# Designing a minibinder against a Sphingomonas DUF1465 family protein

The target is a DUF1465 family protein from Sphingomonas.

Target sequence: MHRHLIESVYSEAMVLADEMRHYCEHQSPIDAAHLDPMTGVLLSCESLRLTTRLMHLLAWLLGHRAWAAGEVDSGPGRLPALPETSDSVRLRLPDAARALIAIGEALYRRAGALDVAMIAGPRPASPARALQQRLAVDLRG

Starting binder: MKKKDDDEELIELLKKIKELLEEAIKILKEVIKAAKEGDLDGVMKLVEENKKVFKEFIKAVKEYKESV

All structures and outcomes here are computed predictions, and none has been measured in an experiment.

## 1. What does Ile27Leu do for the binder?

The mutant ranks about level with the starting design, which remains the running best. Ile27, on the binder's first helix, rests against the target's Met55, whereas leucine only grazes it. The two side chains are equally large and similarly hydrophobic, and the looser fit seems to cost little.

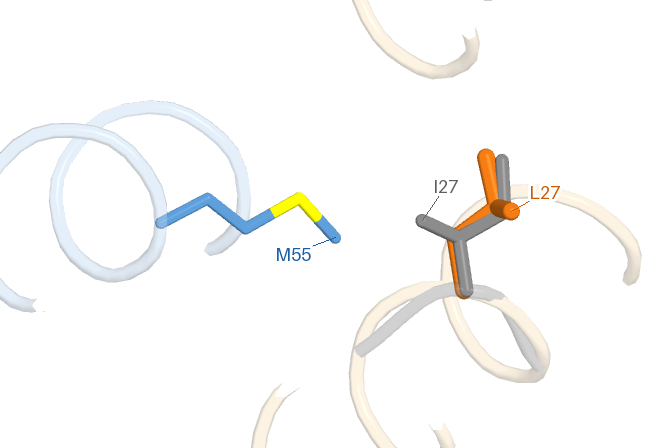
Ile27Leu beside target Met55, with the old side chain gray, the new one orange and the target blue, as in all close-ups. Only one of the repeated predictions is pictured each time, with dashes for its possible hydrogen bonds; the text goes by what most predictions agree on, which may be fewer bonds.

## 2. How does the binder fare with Leu28Tyr/Gly38Leu?

It is predicted to bind far worse. Leu28, on the first helix, lies against the target's Arg21, Thr51 and Met55, while the loop residue Gly38 just brushes target Leu62. The mutant has no reliable modelled placement. Tyrosine may bury a hydroxyl without a partner, or the turn may need glycine's flexibility; the pair cannot tell us which.

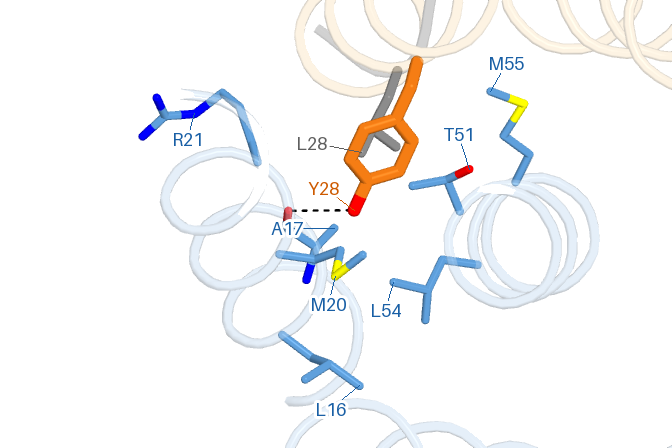
Leu28Tyr among target residues including Arg21, Thr51 and Met55.

## 3. What happens with Ala24Glu/Lys36Glu?

This mutant scores far below the running best. On the first helix, Ala24 lightly touches the target's Leu48, Thr51 and Met55, and Lys36 leans on target Met14. Where the glutamates would sit is uncertain, because the complex cannot be modelled with confidence. A charge in alanine's largely hydrophobic surroundings could be costly, though the charge reversal at 36 may also matter.

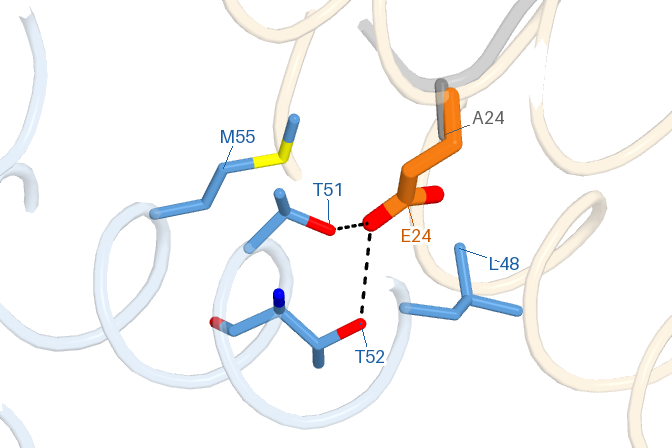
Ala24Glu near target Leu48, Thr51, Thr52 and Met55.

## 4. What comes of Leu40Trp/Phe54Tyr on the second helix?

The pair is expected to reduce affinity sharply. Leu40 meets the target's Leu62 and Gly63, and Phe54 covers its Leu48, Arg49 and Thr52. No dependable binding arrangement emerges for the mutant. Both changes enlarge side chains already in contact, so crowding at either site is plausible.

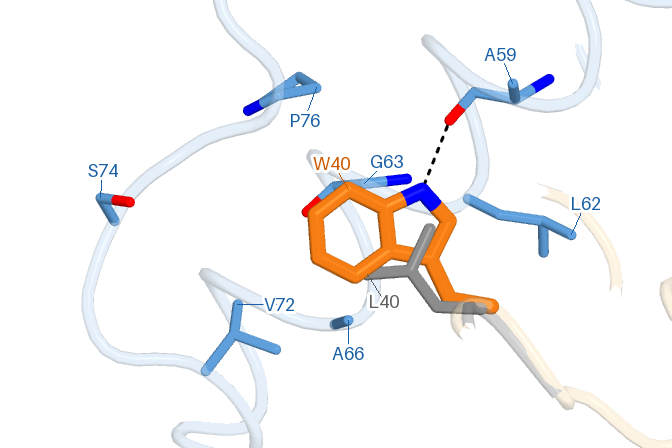
Leu40Trp near target residues including Ala59, Leu62 and Gly63.

## 5. Where does Ile25Arg/Phe57Val leave the design?

It ranks far worse. On the first helix, Ile25 touches the target's Cys24, Glu25 and Thr51; arginine keeps only Cys24, adding a hydrogen bond to its backbone. On the second, Phe57 spans target Ser44, Cys45 and Leu48, but valine reaches only Leu48.

Elsewhere, binder Leu10 picks up target Met38, while binder Leu21 loses target Ser47 and binder Val61 and Tyr64 lose target Val41. The new contacts apparently cannot repay the lost packing, although neither change is tested alone.

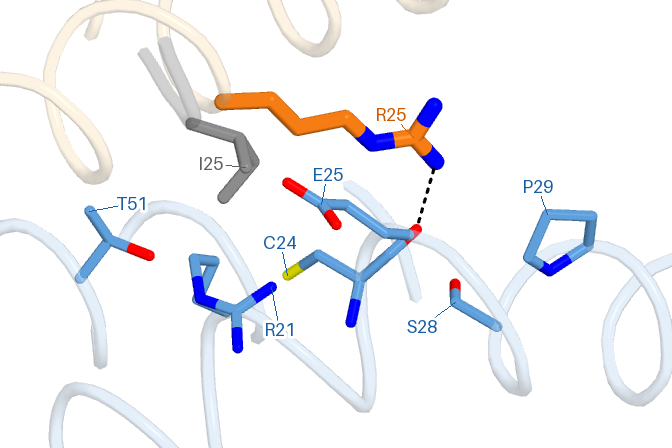
Ile25Arg near target residues including Cys24, Glu25 and Thr51.

## 6. What is the effect of Leu28Phe?

The mutant is predicted to bind far better and becomes the running best. Phenylalanine keeps leucine's contacts with the target's Arg21, Thr51 and Met55, and extends to Ala17, Met20 and Leu54. Binder Lys29 also settles against target Glu25, while binder Leu21 and Ile25 lose target Ser47 and Thr51, respectively.

The ring probably fills a hydrophobic pocket that leucine leaves partly empty. Size alone is therefore an unlikely explanation for mutant 2, leaving tyrosine's hydroxyl or the loop change as suspects.

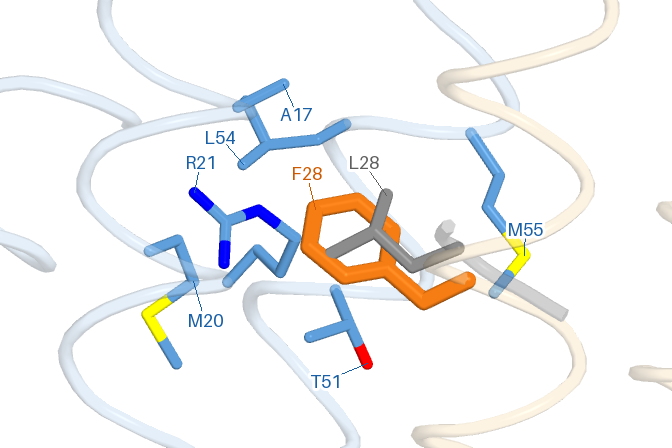
Leu28Phe among target Ala17, Met20, Arg21, Thr51, Leu54 and Met55.

## 7. With Phe28 in place, what does Ala35Val/Leu40Arg do?

It scores far below the new running best. Ala35, late in the first helix, touches target Met14 and hydrogen-bonds through its backbone to target Tyr10; valine merely rests on Tyr10. Arginine at 40 keeps target Leu62 but loses Gly63. Binder Val43 and Val47 also lose target Leu62 and Met55, respectively, suggesting that one or both larger side chains pry this end loose.

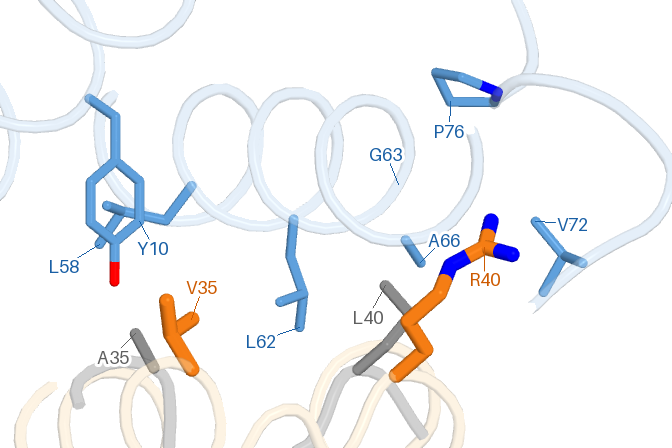
Ala35Val and Leu40Arg near target residues including Tyr10, Leu62 and Gly63.

## 8. How much difference does Val61Ile make?

This small change is expected to reduce affinity greatly. Val61, on the second helix, sits against the target's Val41. Isoleucine meets target Cys45 instead, and binder Ile17 loses Val41 too. The extra carbon may disturb the close fit of both helices around that residue.

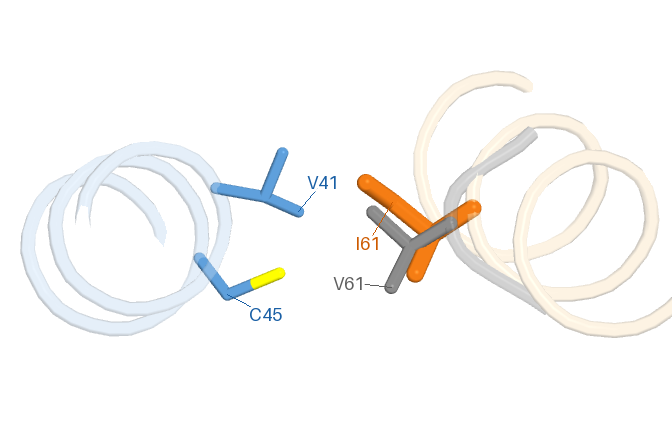
Val61Ile beside target Val41 and Cys45.

## 9. What follows from Ile32Val/Leu40Phe?

The mutant ranks far worse. Ile32, on the first helix, contacts the target's Ala17 and Arg21, and Leu40 contacts its Leu62 and Gly63. The mutant's position on the target is too uncertain to assign new contacts. Valine could leave a gap, or phenylalanine could crowd its neighbors. Every replacement of Leu40 so far accompanies a large drop, but always alongside another change.

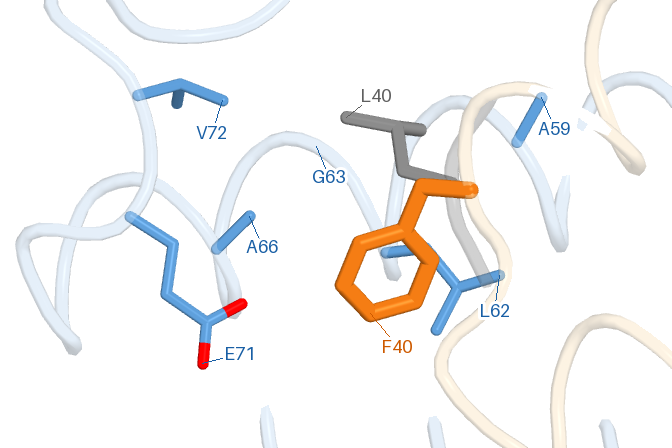
Leu40Phe, laid onto the earlier design's pose, near target residues including Leu62 and Gly63.

## 10. How does Lys29Arg compare with the running best?

It is predicted to bind worse, despite keeping the positive charge. Both side chains reach from the first helix to touch the target's Arg21 and form a salt bridge with its Glu25, but only lysine also packs against Glu25. Arginine's broad, flat tip may fit less neatly there.

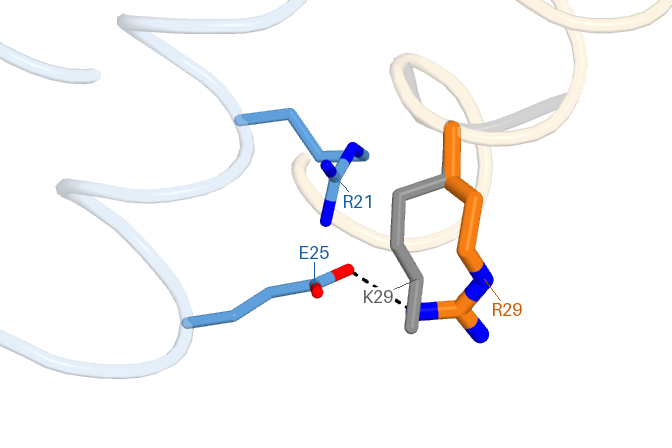
Lys29Arg beside target Arg21 and Glu25.

## 11. What does Lys36Ala/Ile58Asn bring?

The mutant scores above the running best and takes its place. Lys36 leans on target Met14, whereas alanine only skims Met14 and Tyr10. On the second helix, Ile58 grazes target Cys45, and asparagine has no lasting target contact. Binder Val61 now gains Cys45. The helices may seat slightly differently, but the contacts do not clearly explain the gain, and neither change can take the credit alone.

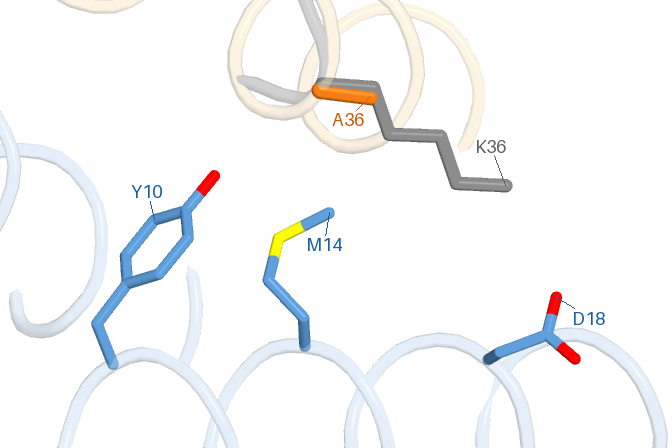
Lys36Ala near target Tyr10, Met14 and Asp18.

## 12. With Ala36 and Asn58 carried forward, what about Val47Ile/Val68Thr?

Predicted affinity is essentially unchanged, and the running best stays. On the second helix, isoleucine keeps Val47's contact with target Met55 and adds His56, while binder Leu40 gains target Ala59. At the binder's tail, threonine brushes target Met38 just as Val68 does. More contacts do not necessarily lift a design.

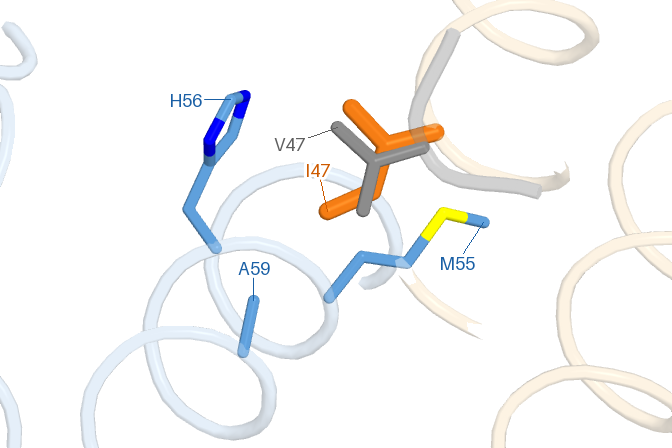
Val47Ile beside target Met55, His56 and Ala59.

## 13. What is the result of Val61Leu?

It ranks worse. Val61 now nestles against the target's Val41 and Cys45, while leucine makes only glancing contact with Cys45 and Arg49. Binder Lys65 also loses target Met38. Like isoleucine, leucine gives up Val41, which suggests that this site suits valine's compact shape.

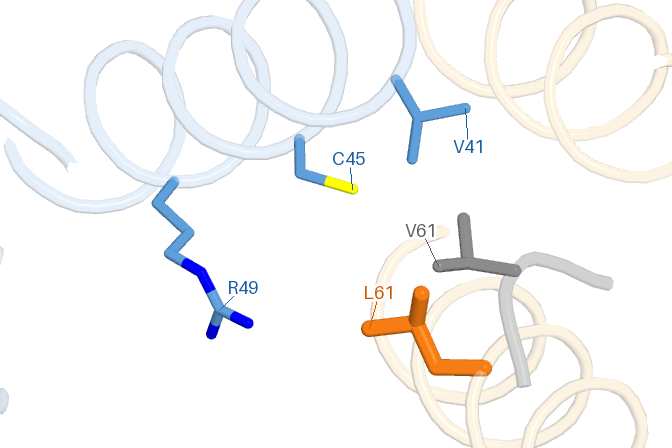
Val61Leu near target Val41, Cys45 and Arg49.

## 14. How does Ile25Thr/Phe57His perform?

It scores about even with the running best and is not kept. Ile25 rests on target Cys24, whereas threonine only skims Cys24 and Glu25. Histidine preserves Phe57's contacts with target Ser44, Cys45 and Leu48 and adds a hydrogen bond to Ser44. Could a gain and a loss be cancelling?

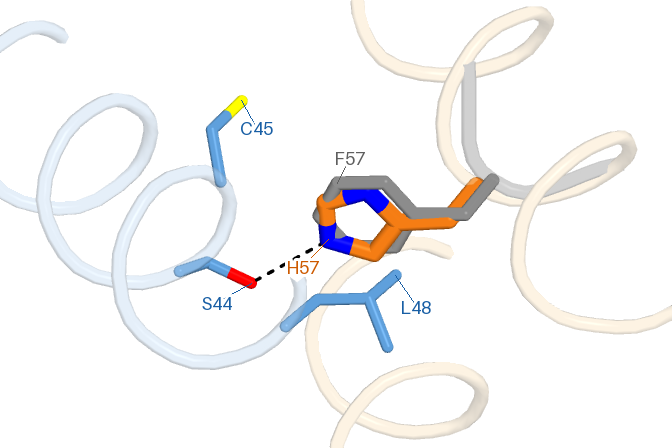
Phe57His beside target Ser44, Cys45 and Leu48, in the mutant with Ile25Thr.

## 15. What does Phe57His do alone?

It is predicted to bind about as well as the running best, which stays. Histidine again keeps the ring's contacts and hydrogen-bonds to target Ser44, perhaps just repaying the cost of burying a more polar group. Since the result matches mutant 14, Ile25Thr seems roughly neutral too.

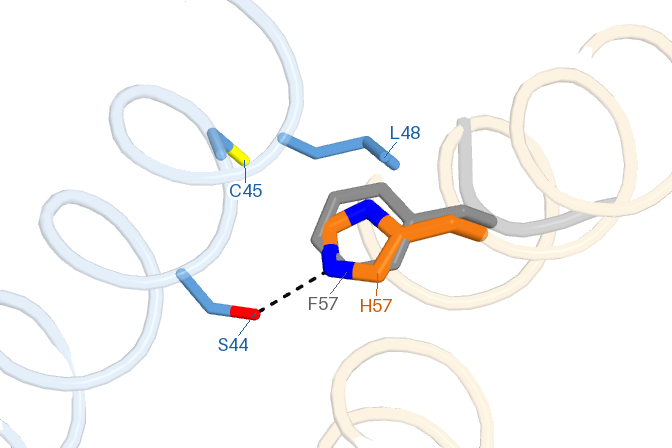
Phe57His alone, beside target Ser44, Cys45 and Leu48.

## 16. What about Leu13Lys/Phe57His?

This mutant also ranks about the same and is not kept. Histidine repeats its packing and its hydrogen bond to target Ser44. Neither leucine nor lysine at 13, on the first helix, touches the target consistently, which probably explains why the added charge matters little.

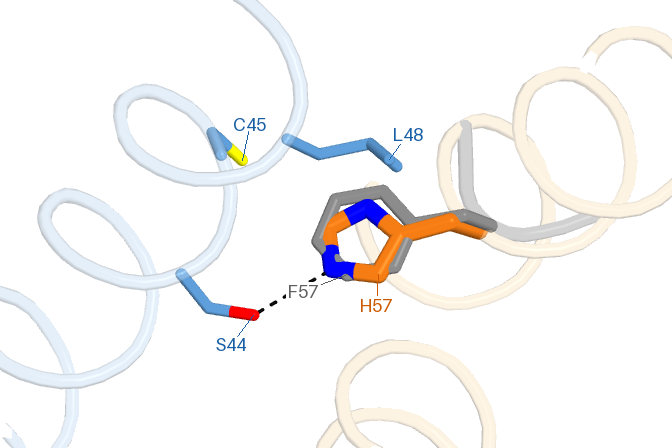
Phe57His beside target Ser44, Cys45 and Leu48, in the mutant with Leu13Lys.

## What does this target want from a binder?

The best design overall is mutant 11, carrying Leu28Phe/Lys36Ala/Ile58Asn. It is predicted to bind far better than the start, with a confidently modelled interface.

Final binder: MKKKDDDEELIELLKKIKELLEEAIKIFKEVIKAAAEGDLDGVMKLVEENKKVFKEFNKAVKEYKESV

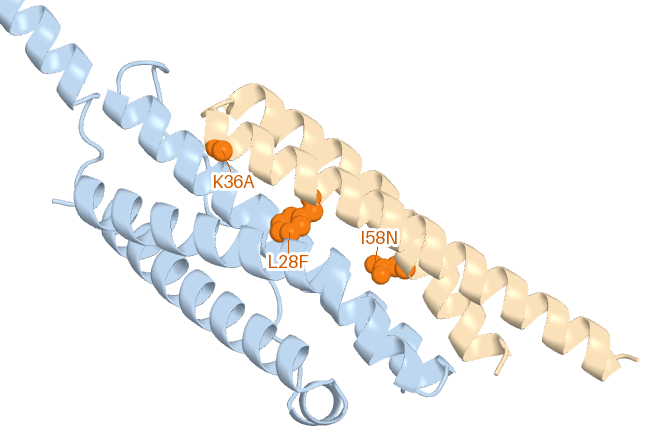
The final complex, with the target pale blue, the binder pale orange and the side chains that differ from the start as orange spheres.

The predictions favor two helices presenting a closely fitted, mostly hydrophobic face. The clearest gain comes from binder Phe28, in the pocket lined by target Ala17, Met20, Arg21, Thr51, Leu54 and Met55. Binder residues 27, 31 and 47 add aliphatic side chains around Met55, and Ile32, Leu21 and Phe54 extend the packing.

At one end, the binder's small Ala35 meets target Tyr10, and its Leu40 and Val43 cover target Leu62. At the other, binder Ile17, Val61 and Tyr64 surround target Val41. Binder position 57 accepts either a phenylalanine or a histidine ring. Polar support comes from binder Lys29 pairing with target Glu25 and binder Asn50 hydrogen-bonding to target Thr52, while Ala36 and Asn58 are favored as a pair.

The predictions argue against isoleucine or leucine at binder position 61 and arginine at 29. With less certainty, since these come only from paired changes, they also discourage bulkier residues at 35 and 40, glutamate at 24, arginine at 25, tyrosine at 28 or 54, valine at 32 or 57, and leucine in place of Gly38.